Q: The site on this target, a chaperone or one domain of it, mixes arginines and acidic side chains with a patch of alanine, leucine, tyrosine and proline. How can a helical minibinder of 92 residues suit both the charged and the nonpolar parts?

The target sequence is: MEQNAAERAAKAAGGQSALARVLGCTPQNVQRWCATGRVPAERVIPVEQATGVSRHDLRPDLYPDETSKAA

The starting binder is: MSHRERAREAMEEALRAGDPEERKEARVEYYIHAFLARPELSARERIEAFERALRRTGEFSEAEIRRHVRLFGEILPIHVPRERRERERARQ

Co-folded model of the target and the binder:
């Protein structure tokens, strides 16, 4: 429960530096995302494509789950 | 957190950002949430205002603007049906 979606994405890619290389950004950017638990809106789909971590987990505020739409 | 609250946080991030890339990122977050928080505007009005806001900053290339406008255009329709249901409930 303590591992956020950004941390799961970094782990799936082989670490923060590995994810940064795939995305073409800095490891410091990825470290910040892991610390805050928030992947920038423009990065959500590329991270999902690279790692399999769902956009709904990465940014539920932007991509609510289909079941949450019934609220 | 509401979209208004997320927009406020993003504005604070943009104001304190130490470099242009962080500021640009925070500005995009700000406008996404700011216009998600405007259900009185049509989807078209929100997309057009989002594009104008990005152009006004002067920090985004045409390619960047097109990319962010496309992104917002993909996100926004997810939220519109939920807004309508919430408004209908509030009118009871």
């Amino acid at each position: 429960m303590e591992q956020n979606a950004a941390e799961r994405a970094a782990k799936a890619a082989g670490g923060q530096s590995a994810l940064a290389r795939v995305l073409g950004c800095t490891p410091q950017n990825v470290q910040r995302w892991c610390a805050t638990g928030r992947v920038p809106a423009e990065r959500v789909i590329p991270v999902e494509q690279a790692t399999g971590v769902s956009r709904h987990d990465l940014r539920p505020d932007l991509y609510p789950d289909e079941t949450s739409k019934a609220a | 957190m509401s979209h208004r609250e997320r927009a406020r946080e993003a504005m604070e991030e943009a104001l304190r950002a130490g470099d242009p890339e962080e500021r640009k990122e925070a500005r995009v977050e700000y406008y996404i949430h700011a216009f998600l928080a405007r259900p009185e505007l049509s989807a078209r009005e929100r997309i057009e205002a989002f594009e104008r806001a990005l152009r006004r900053t002067g920090e985004f290339s045409e390619a960047e603007i097109r990319r962010h406008v496309r992104l917002f255009g993909e996100i926004l329709p997810i939220h519109v049906p939920r807004e309508r249901r919430e408004r209908e409930r509030a009118r009871q």

A: At the start, binder helices 1 and 2 supply the salt bridges, while helix 4 lies against target Ala41, Glu42, Leu62, Tyr63 and Pro64. All structures and outcomes here are computed predictions, untested by experiment. Each trial makes replacements in the best binder so far, called the template, and is compared with it.

Q: What does p.Glu25Asp do in helix 2?

A: It is expected to reduce affinity. The shorter acid still touches target Pro40 and stays near the like charge of Glu42, but loses its salt bridge to target Arg32. Binder His68 also loses its hydrogen bond to target Glu42.

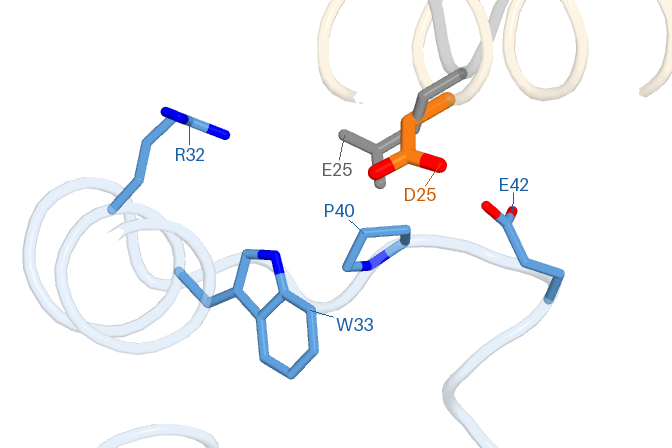
The replacement p.Glu25Asp, with the old side chain gray, the new one orange, and target Arg32, Trp33, Pro40 and Glu42 blue. Here and below, any dashes link polar atoms that lie close in one sampled model; the text counts only contacts that most of the models share.

Q: And p.Arg6Gln, in helix 1?

A: Computed binding goes down. Glutamine stays against target Asp61, but offers a neutral hydrogen bond where arginine makes a salt bridge, probably a poorer match here.

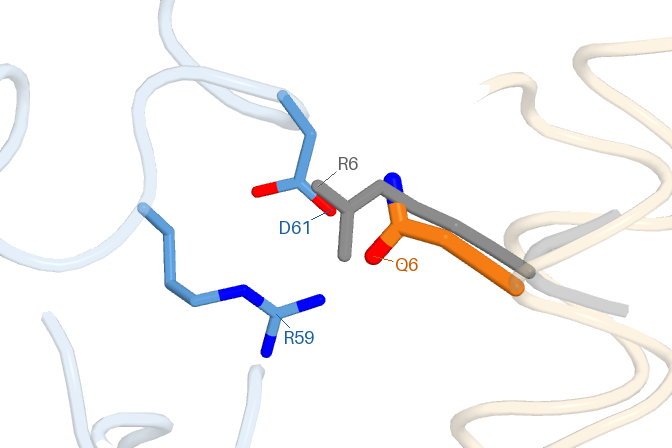
The replacement p.Arg6Gln beside target Arg59 and Asp61.

Q: What about p.Glu25Ile, p.Glu29Arg and p.Leu71Tyr together?

A: The predicted effect is strongly negative, and the binder has no reliable placement. In the template, Glu25 and Glu29 pair with target Arg32 and Arg59, while Leu71 of helix 4 rests on target Ala41 and Glu42. Charge repulsion or crowding could each contribute.

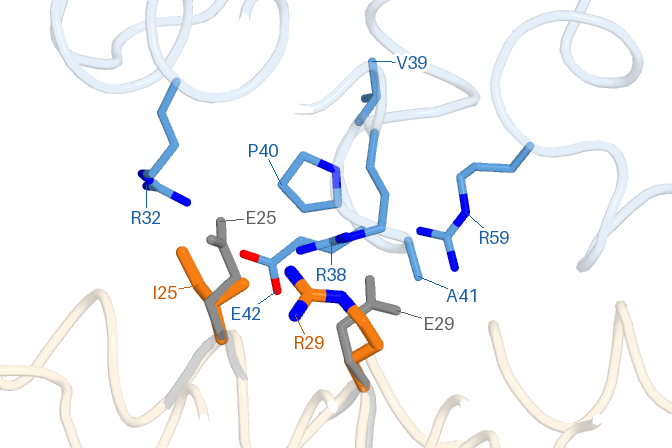
The replacements p.Glu25Ile and p.Glu29Arg, overlaid on the template's pose near target Arg32, Pro40 and Arg59.

Q: How do p.Glu29Pro, p.Leu71Ser and p.Arg89Ala fare?

A: They are expected to reduce affinity greatly, and the new contacts are uncertain. Proline removes the acid facing target Arg59 and may distort helix 2, while serine offers little to cover target Ala41. Binder Arg89 has no stable contact to lose.

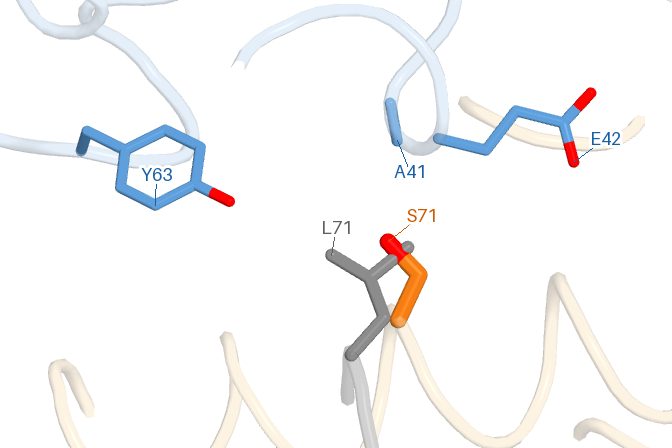
The replacement p.Leu71Ser with target Ala41, Glu42 and Tyr63.

Q: Suppose the trial combines p.Arg6Val, p.Glu25Val and p.Ile75Phe?

A: The predicted effect is negative. The valines still touch the target but give up salt bridges to its Asp61 and Arg32. In helix 4, Phe75 adds contact with target Ala41, and binder Glu22 takes over the pairing with Arg32, apparently without making up the loss.

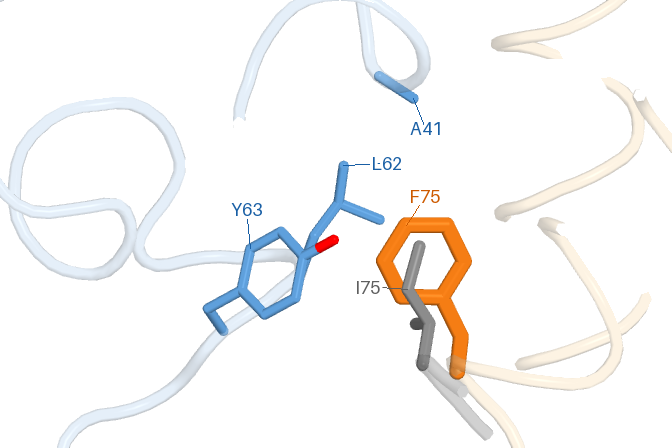
The replacement p.Ile75Phe among target Ala41, Leu62 and Tyr63.

Q: What follows from p.Glu22Ser, p.Ile75Arg and p.Ile78Glu?

A: Computed binding goes down sharply, with no trustworthy arrangement of the complex. Binder Glu22 only grazes target Arg32, whereas the two isoleucines cover target Leu62, Tyr63 and Pro64. Burying charges on that patch is a plausible cause, though this trial does not isolate it.

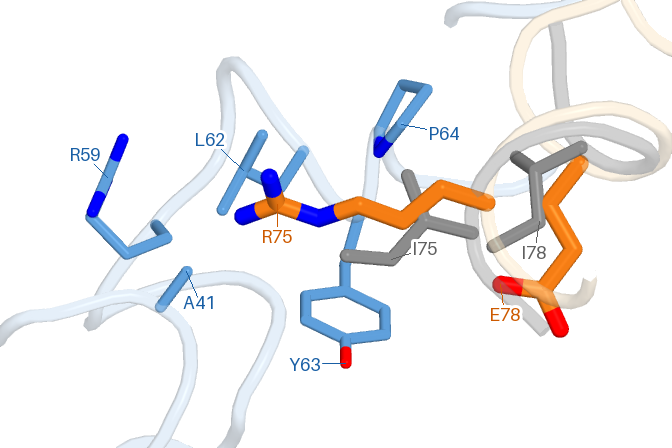
The replacements p.Ile75Arg and p.Ile78Glu, overlaid on the template's pose near target Leu62, Tyr63 and Pro64.

Q: And p.Ile75Tyr alone?

A: It is expected to reduce affinity substantially. Tyrosine keeps the contacts with target Leu62 and Tyr63 and adds a hydrogen bond to the target backbone at Ala41, but binder Leu71 loses touch with that alanine. The larger ring may disturb neighbouring packing by more than the bond repays.

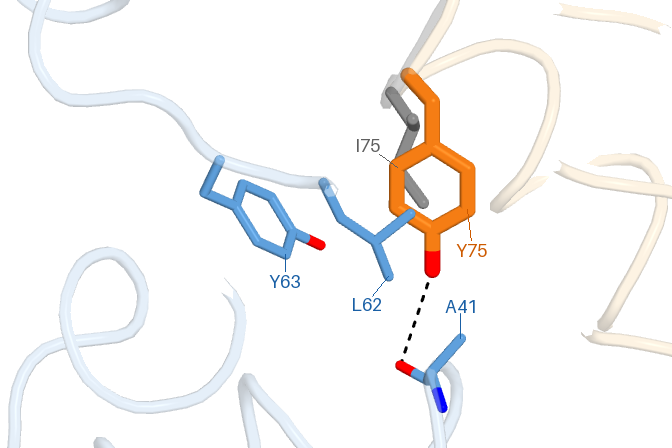
The replacement p.Ile75Tyr with target Ala41, Leu62 and Tyr63.

Q: What happens with p.Glu25Asp, p.Glu29Asp and p.Phe35Gly, all in helix 2?

A: Computed binding goes up, and this becomes the template. Binder Asp29 keeps the salt bridge to target Arg59 but drops the hydrogen bond to the backbone of target Ala41. Binder Asp25 and Arg6 lose their salt bridges, and position 35 has no stable target contact before or after. These contacts do not explain the gain. Since p.Glu25Asp alone is unfavourable, the other replacements or the combination presumably matter.

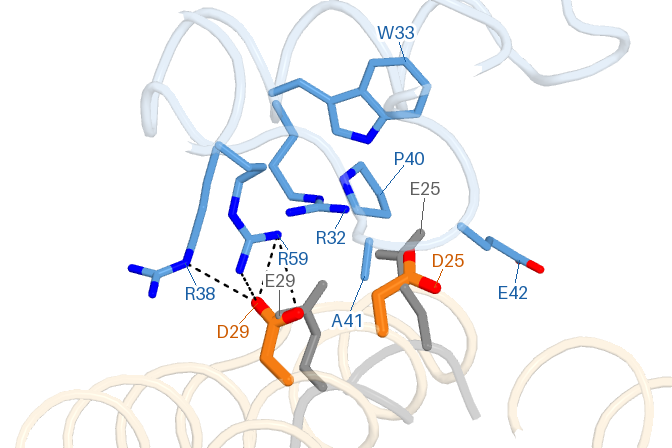
The replacements p.Glu25Asp and p.Glu29Asp near target Arg32, Pro40, Ala41 and Arg59.

Q: Does p.Glu22Gln, in the same helix, change anything?

A: The predicted effect is about neutral, so the template stays. Glutamine lies against target Arg32 without the former salt bridge. Elsewhere, binder Arg6 regains its salt bridge while binder Arg67 and Arg85 lose theirs, so gains and losses may cancel.

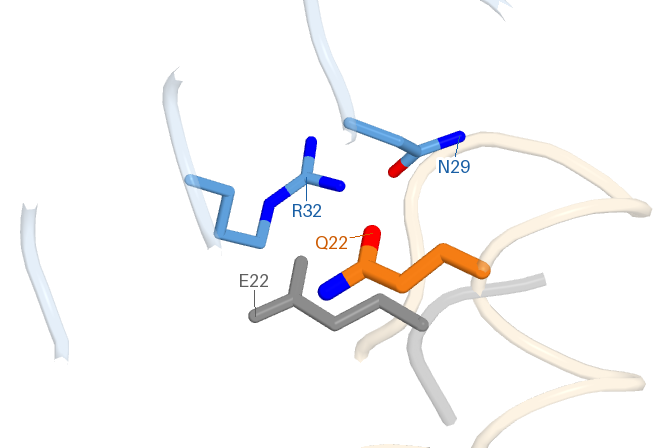
The replacement p.Glu22Gln beside target Asn29 and Arg32.

Q: What about p.Ala53Gly, in helix 3?

A: It is expected to enhance affinity and is carried forward. Neither residue makes a lasting target contact, and binder Arg85 loses its salt bridge to target Glu66, so the interface offers no explanation.

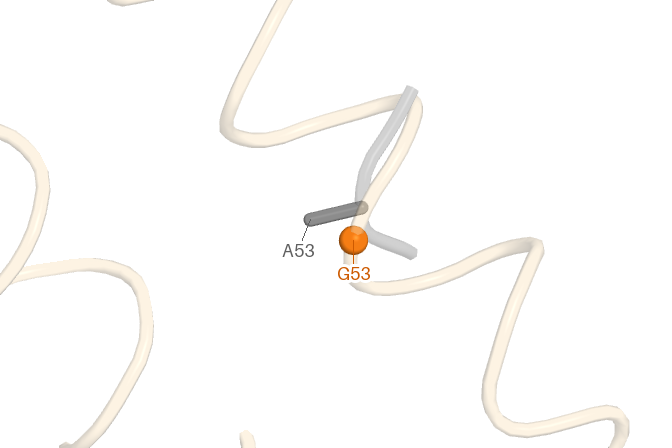
The replacement p.Ala53Gly, with no target residue near enough to draw.

Q: And p.Lys24Arg, in helix 2?

A: Computed binding is essentially unchanged, and the template keeps lysine. Both side chains are positive, and neither consistently reaches the target.

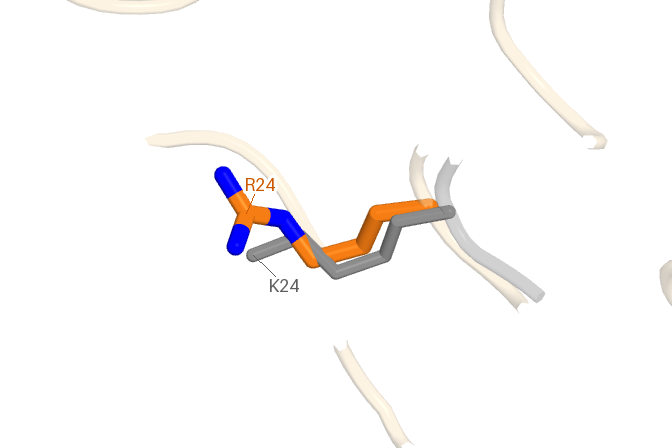
The replacement p.Lys24Arg, with no target residue within drawing range.

Q: Further along that helix, how does p.Ile32Phe fare?

A: Its predicted effect is negative. Isoleucine only brushes target Ala41 and Leu62, while phenylalanine presses against both. More contact need not mean a better fit, and the ring may be too bulky here.

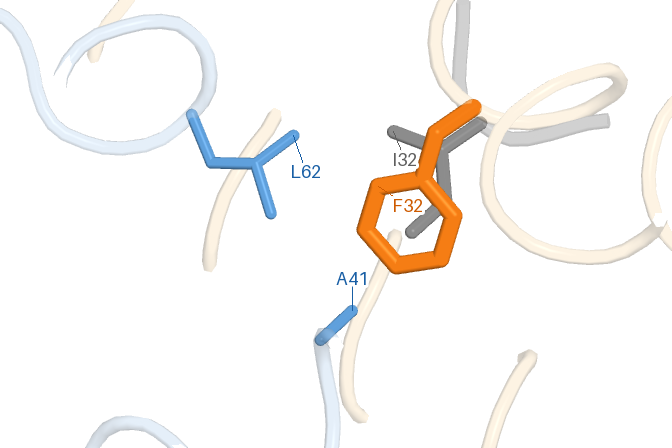
The replacement p.Ile32Phe beside target Ala41 and Leu62.

Q: What comes of p.Asp19Pro, p.Glu21Val and p.His68Tyr?

A: Together they are expected to reduce affinity. The binder's loop residue 19 loses its salt bridge to target Arg32, and residue 21 its hydrogen bond to target Asn29. Binder Tyr68 touches and hydrogen bonds to target Glu42 as histidine does, so the lost polar contacts seem the likelier cause.

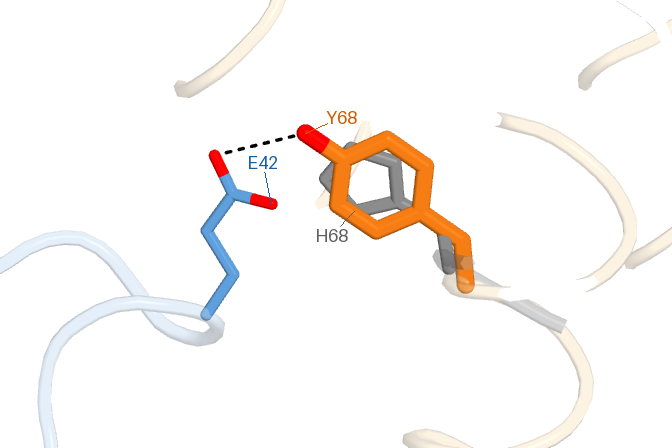
The replacement p.His68Tyr next to target Glu42.

Q: And p.Glu21Leu, p.Glu22Ile and p.Asp25Asn?

A: Computed binding goes down. Packing against target Arg32 and Pro40 survives, but the hydrogen bond to target Asn29 and the salt bridge from binder residue 22 disappear. Removing three acids probably leaves helix 2 less suited to the arginine opposite.

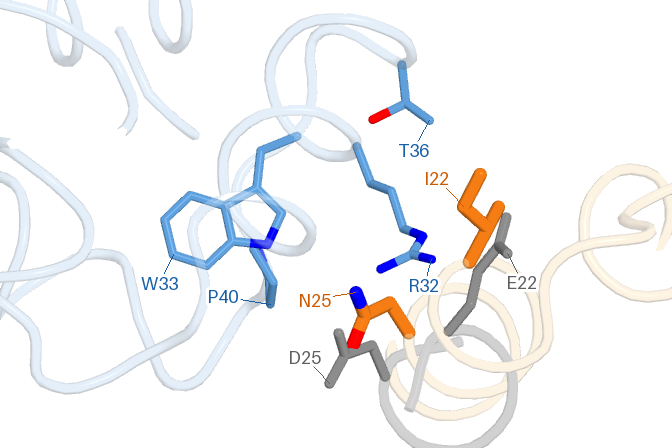
The replacements p.Glu22Ile and p.Asp25Asn with target Arg32, Trp33, Thr36 and Pro40.

Q: What if p.Asp25Tyr accompanies p.Asp29Gln?

A: The predicted effect is strongly negative. Binder Tyr25 still meets target Pro40, but binder Gln29 trades the salt bridge with target Arg59 for a hydrogen bond. Binder Arg67 also loses its pairing with target Glu42. Lost charge, added bulk or both could be responsible.

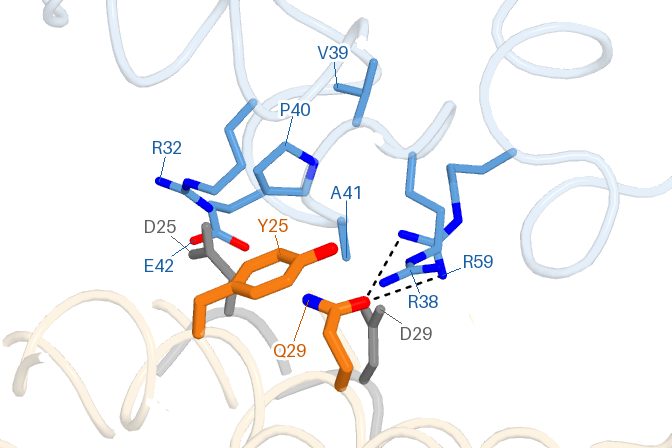
The replacements p.Asp29Gln and p.Asp25Tyr near target Pro40, Glu42 and Arg59.

Q: How about p.Glu13Tyr in helix 1 with p.Arg67Tyr in helix 4?

A: Computed binding goes down steeply. Salt bridges to target Arg38 and Glu42 both vanish. Binder Tyr13 hardly reaches target Thr36 and Arg38, while binder Tyr67 rests on Glu42 and hydrogen bonds to its backbone, perhaps a poor substitute for a charge pair.

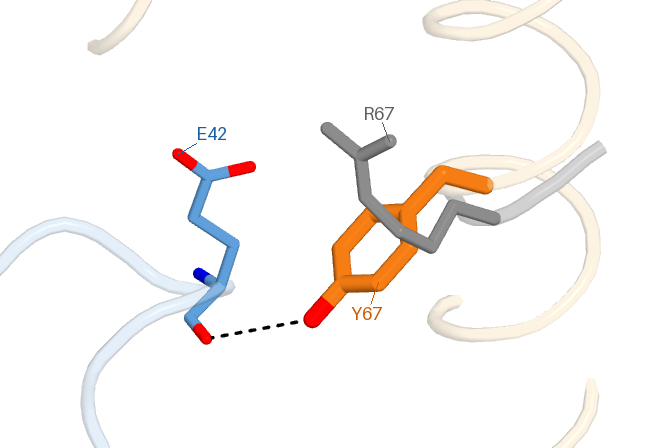
The replacement p.Arg67Tyr beside target Glu42.

Q: What does p.Leu71Tyr do by itself?

A: It is expected to reduce affinity greatly. Leucine sits on target Ala41 and Glu42, whereas tyrosine contacts target Ala41 and Tyr63, with hydrogen bonds to the former's backbone and to the latter. As at binder position 75, an aliphatic shape seems to suit the site better than a polar ring.

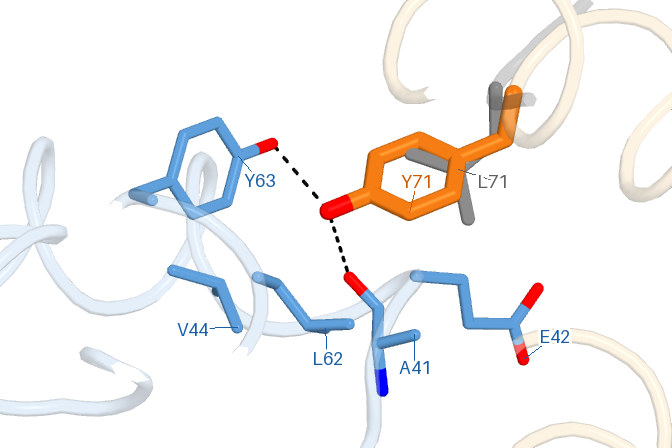
The replacement p.Leu71Tyr among target Ala41, Glu42, Leu62 and Tyr63.

Q: And p.Glu13Arg with p.Arg16Gln, in helix 1?

A: The predicted effect is positive, and both enter the template. Binder Arg13 lies against target Arg38, putting like charges where there was a salt bridge, and position 16 has no stable target contact either way. Arginines can stack, and removing binder Arg16 may ease local repulsion, but this is conjecture and neither replacement is tested alone.

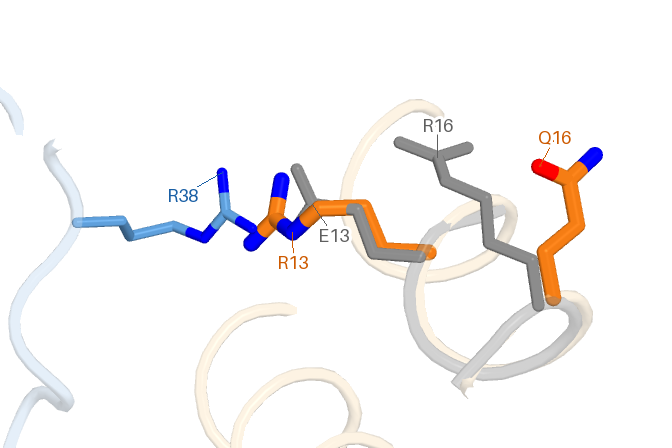
The replacements p.Glu13Arg and p.Arg16Gln with target Arg38.

Q: What results from p.Glu22Asp, p.Asp29Pro and p.Arg85Ala?

A: Computed binding goes down by a wide margin. These positions lose their salt bridges to target Arg32, Arg59 and Glu66, respectively, and the binder shifts on the target. Binder Asp25 picks up Arg59, apparently too little to compensate, and proline may also bend helix 2.

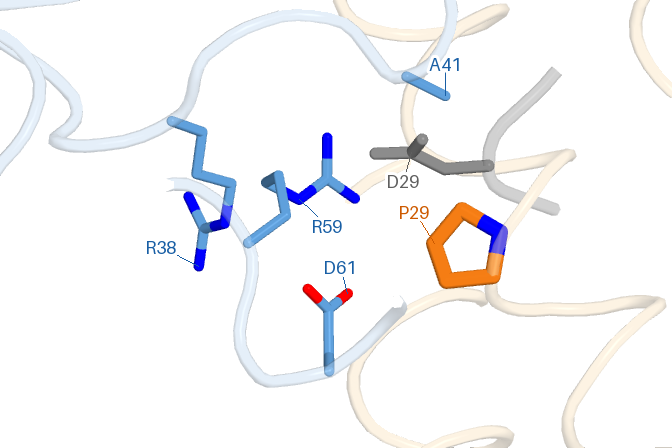
The replacement p.Asp29Pro near target Arg38, Ala41, Arg59 and Asp61.

Q: Which design comes out best overall?

A: It is the template carrying p.Glu13Arg, p.Arg16Gln, p.Glu25Asp, p.Glu29Asp, p.Phe35Gly and p.Ala53Gly. Its computed binding is far better than that of the start, and its interface is predicted with confidence.

Its sequence is: MSHRERAREAMERALQAGDPEERKDARVDYYIHAGLARPELSARERIEAFERGLRRTGEFSEAEIRRHVRLFGEILPIHVPRERRERERARQ

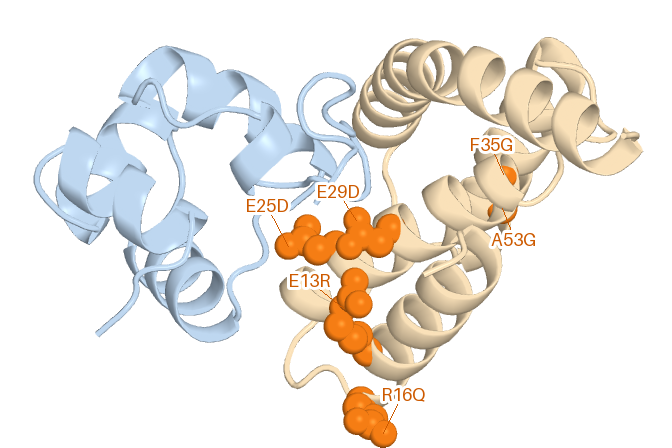
The whole final complex, with the target pale blue, the binder pale orange and side chains that differ from the start as orange spheres.

Q: So what does this target want from a binder?

A: The predictions favor an aliphatic face on helix 4, with binder Leu71, Ile75 and Ile78 covering target Ala41, Leu62, Tyr63 and Pro64. Beside them, the best design keeps Ile32 against target Leu62, and its His79 and His33 hydrogen bond to the target's Leu62 backbone and Asp61.

Around that patch, they mostly favor complementary charges: an acid at binder position 29 for target Arg59, acids at 19 and 22 for target Arg32, and arginines at 6, 67, 82 and 85 facing target Asp61, Glu42 and Glu66. Much of that evidence comes from combined replacements or modelled contacts alone. Position 22 also tolerates glutamine, and binder Arg13, alongside Gln16, is an exception to charge matching.

The predictions argue against aromatic rings at binder positions 32, 71 and 75, even when these add contacts. Less directly, they argue against charges at 75 and 78, stripping the acids that face target Arg32, and putting proline, glutamine or arginine in place of the acid at 29.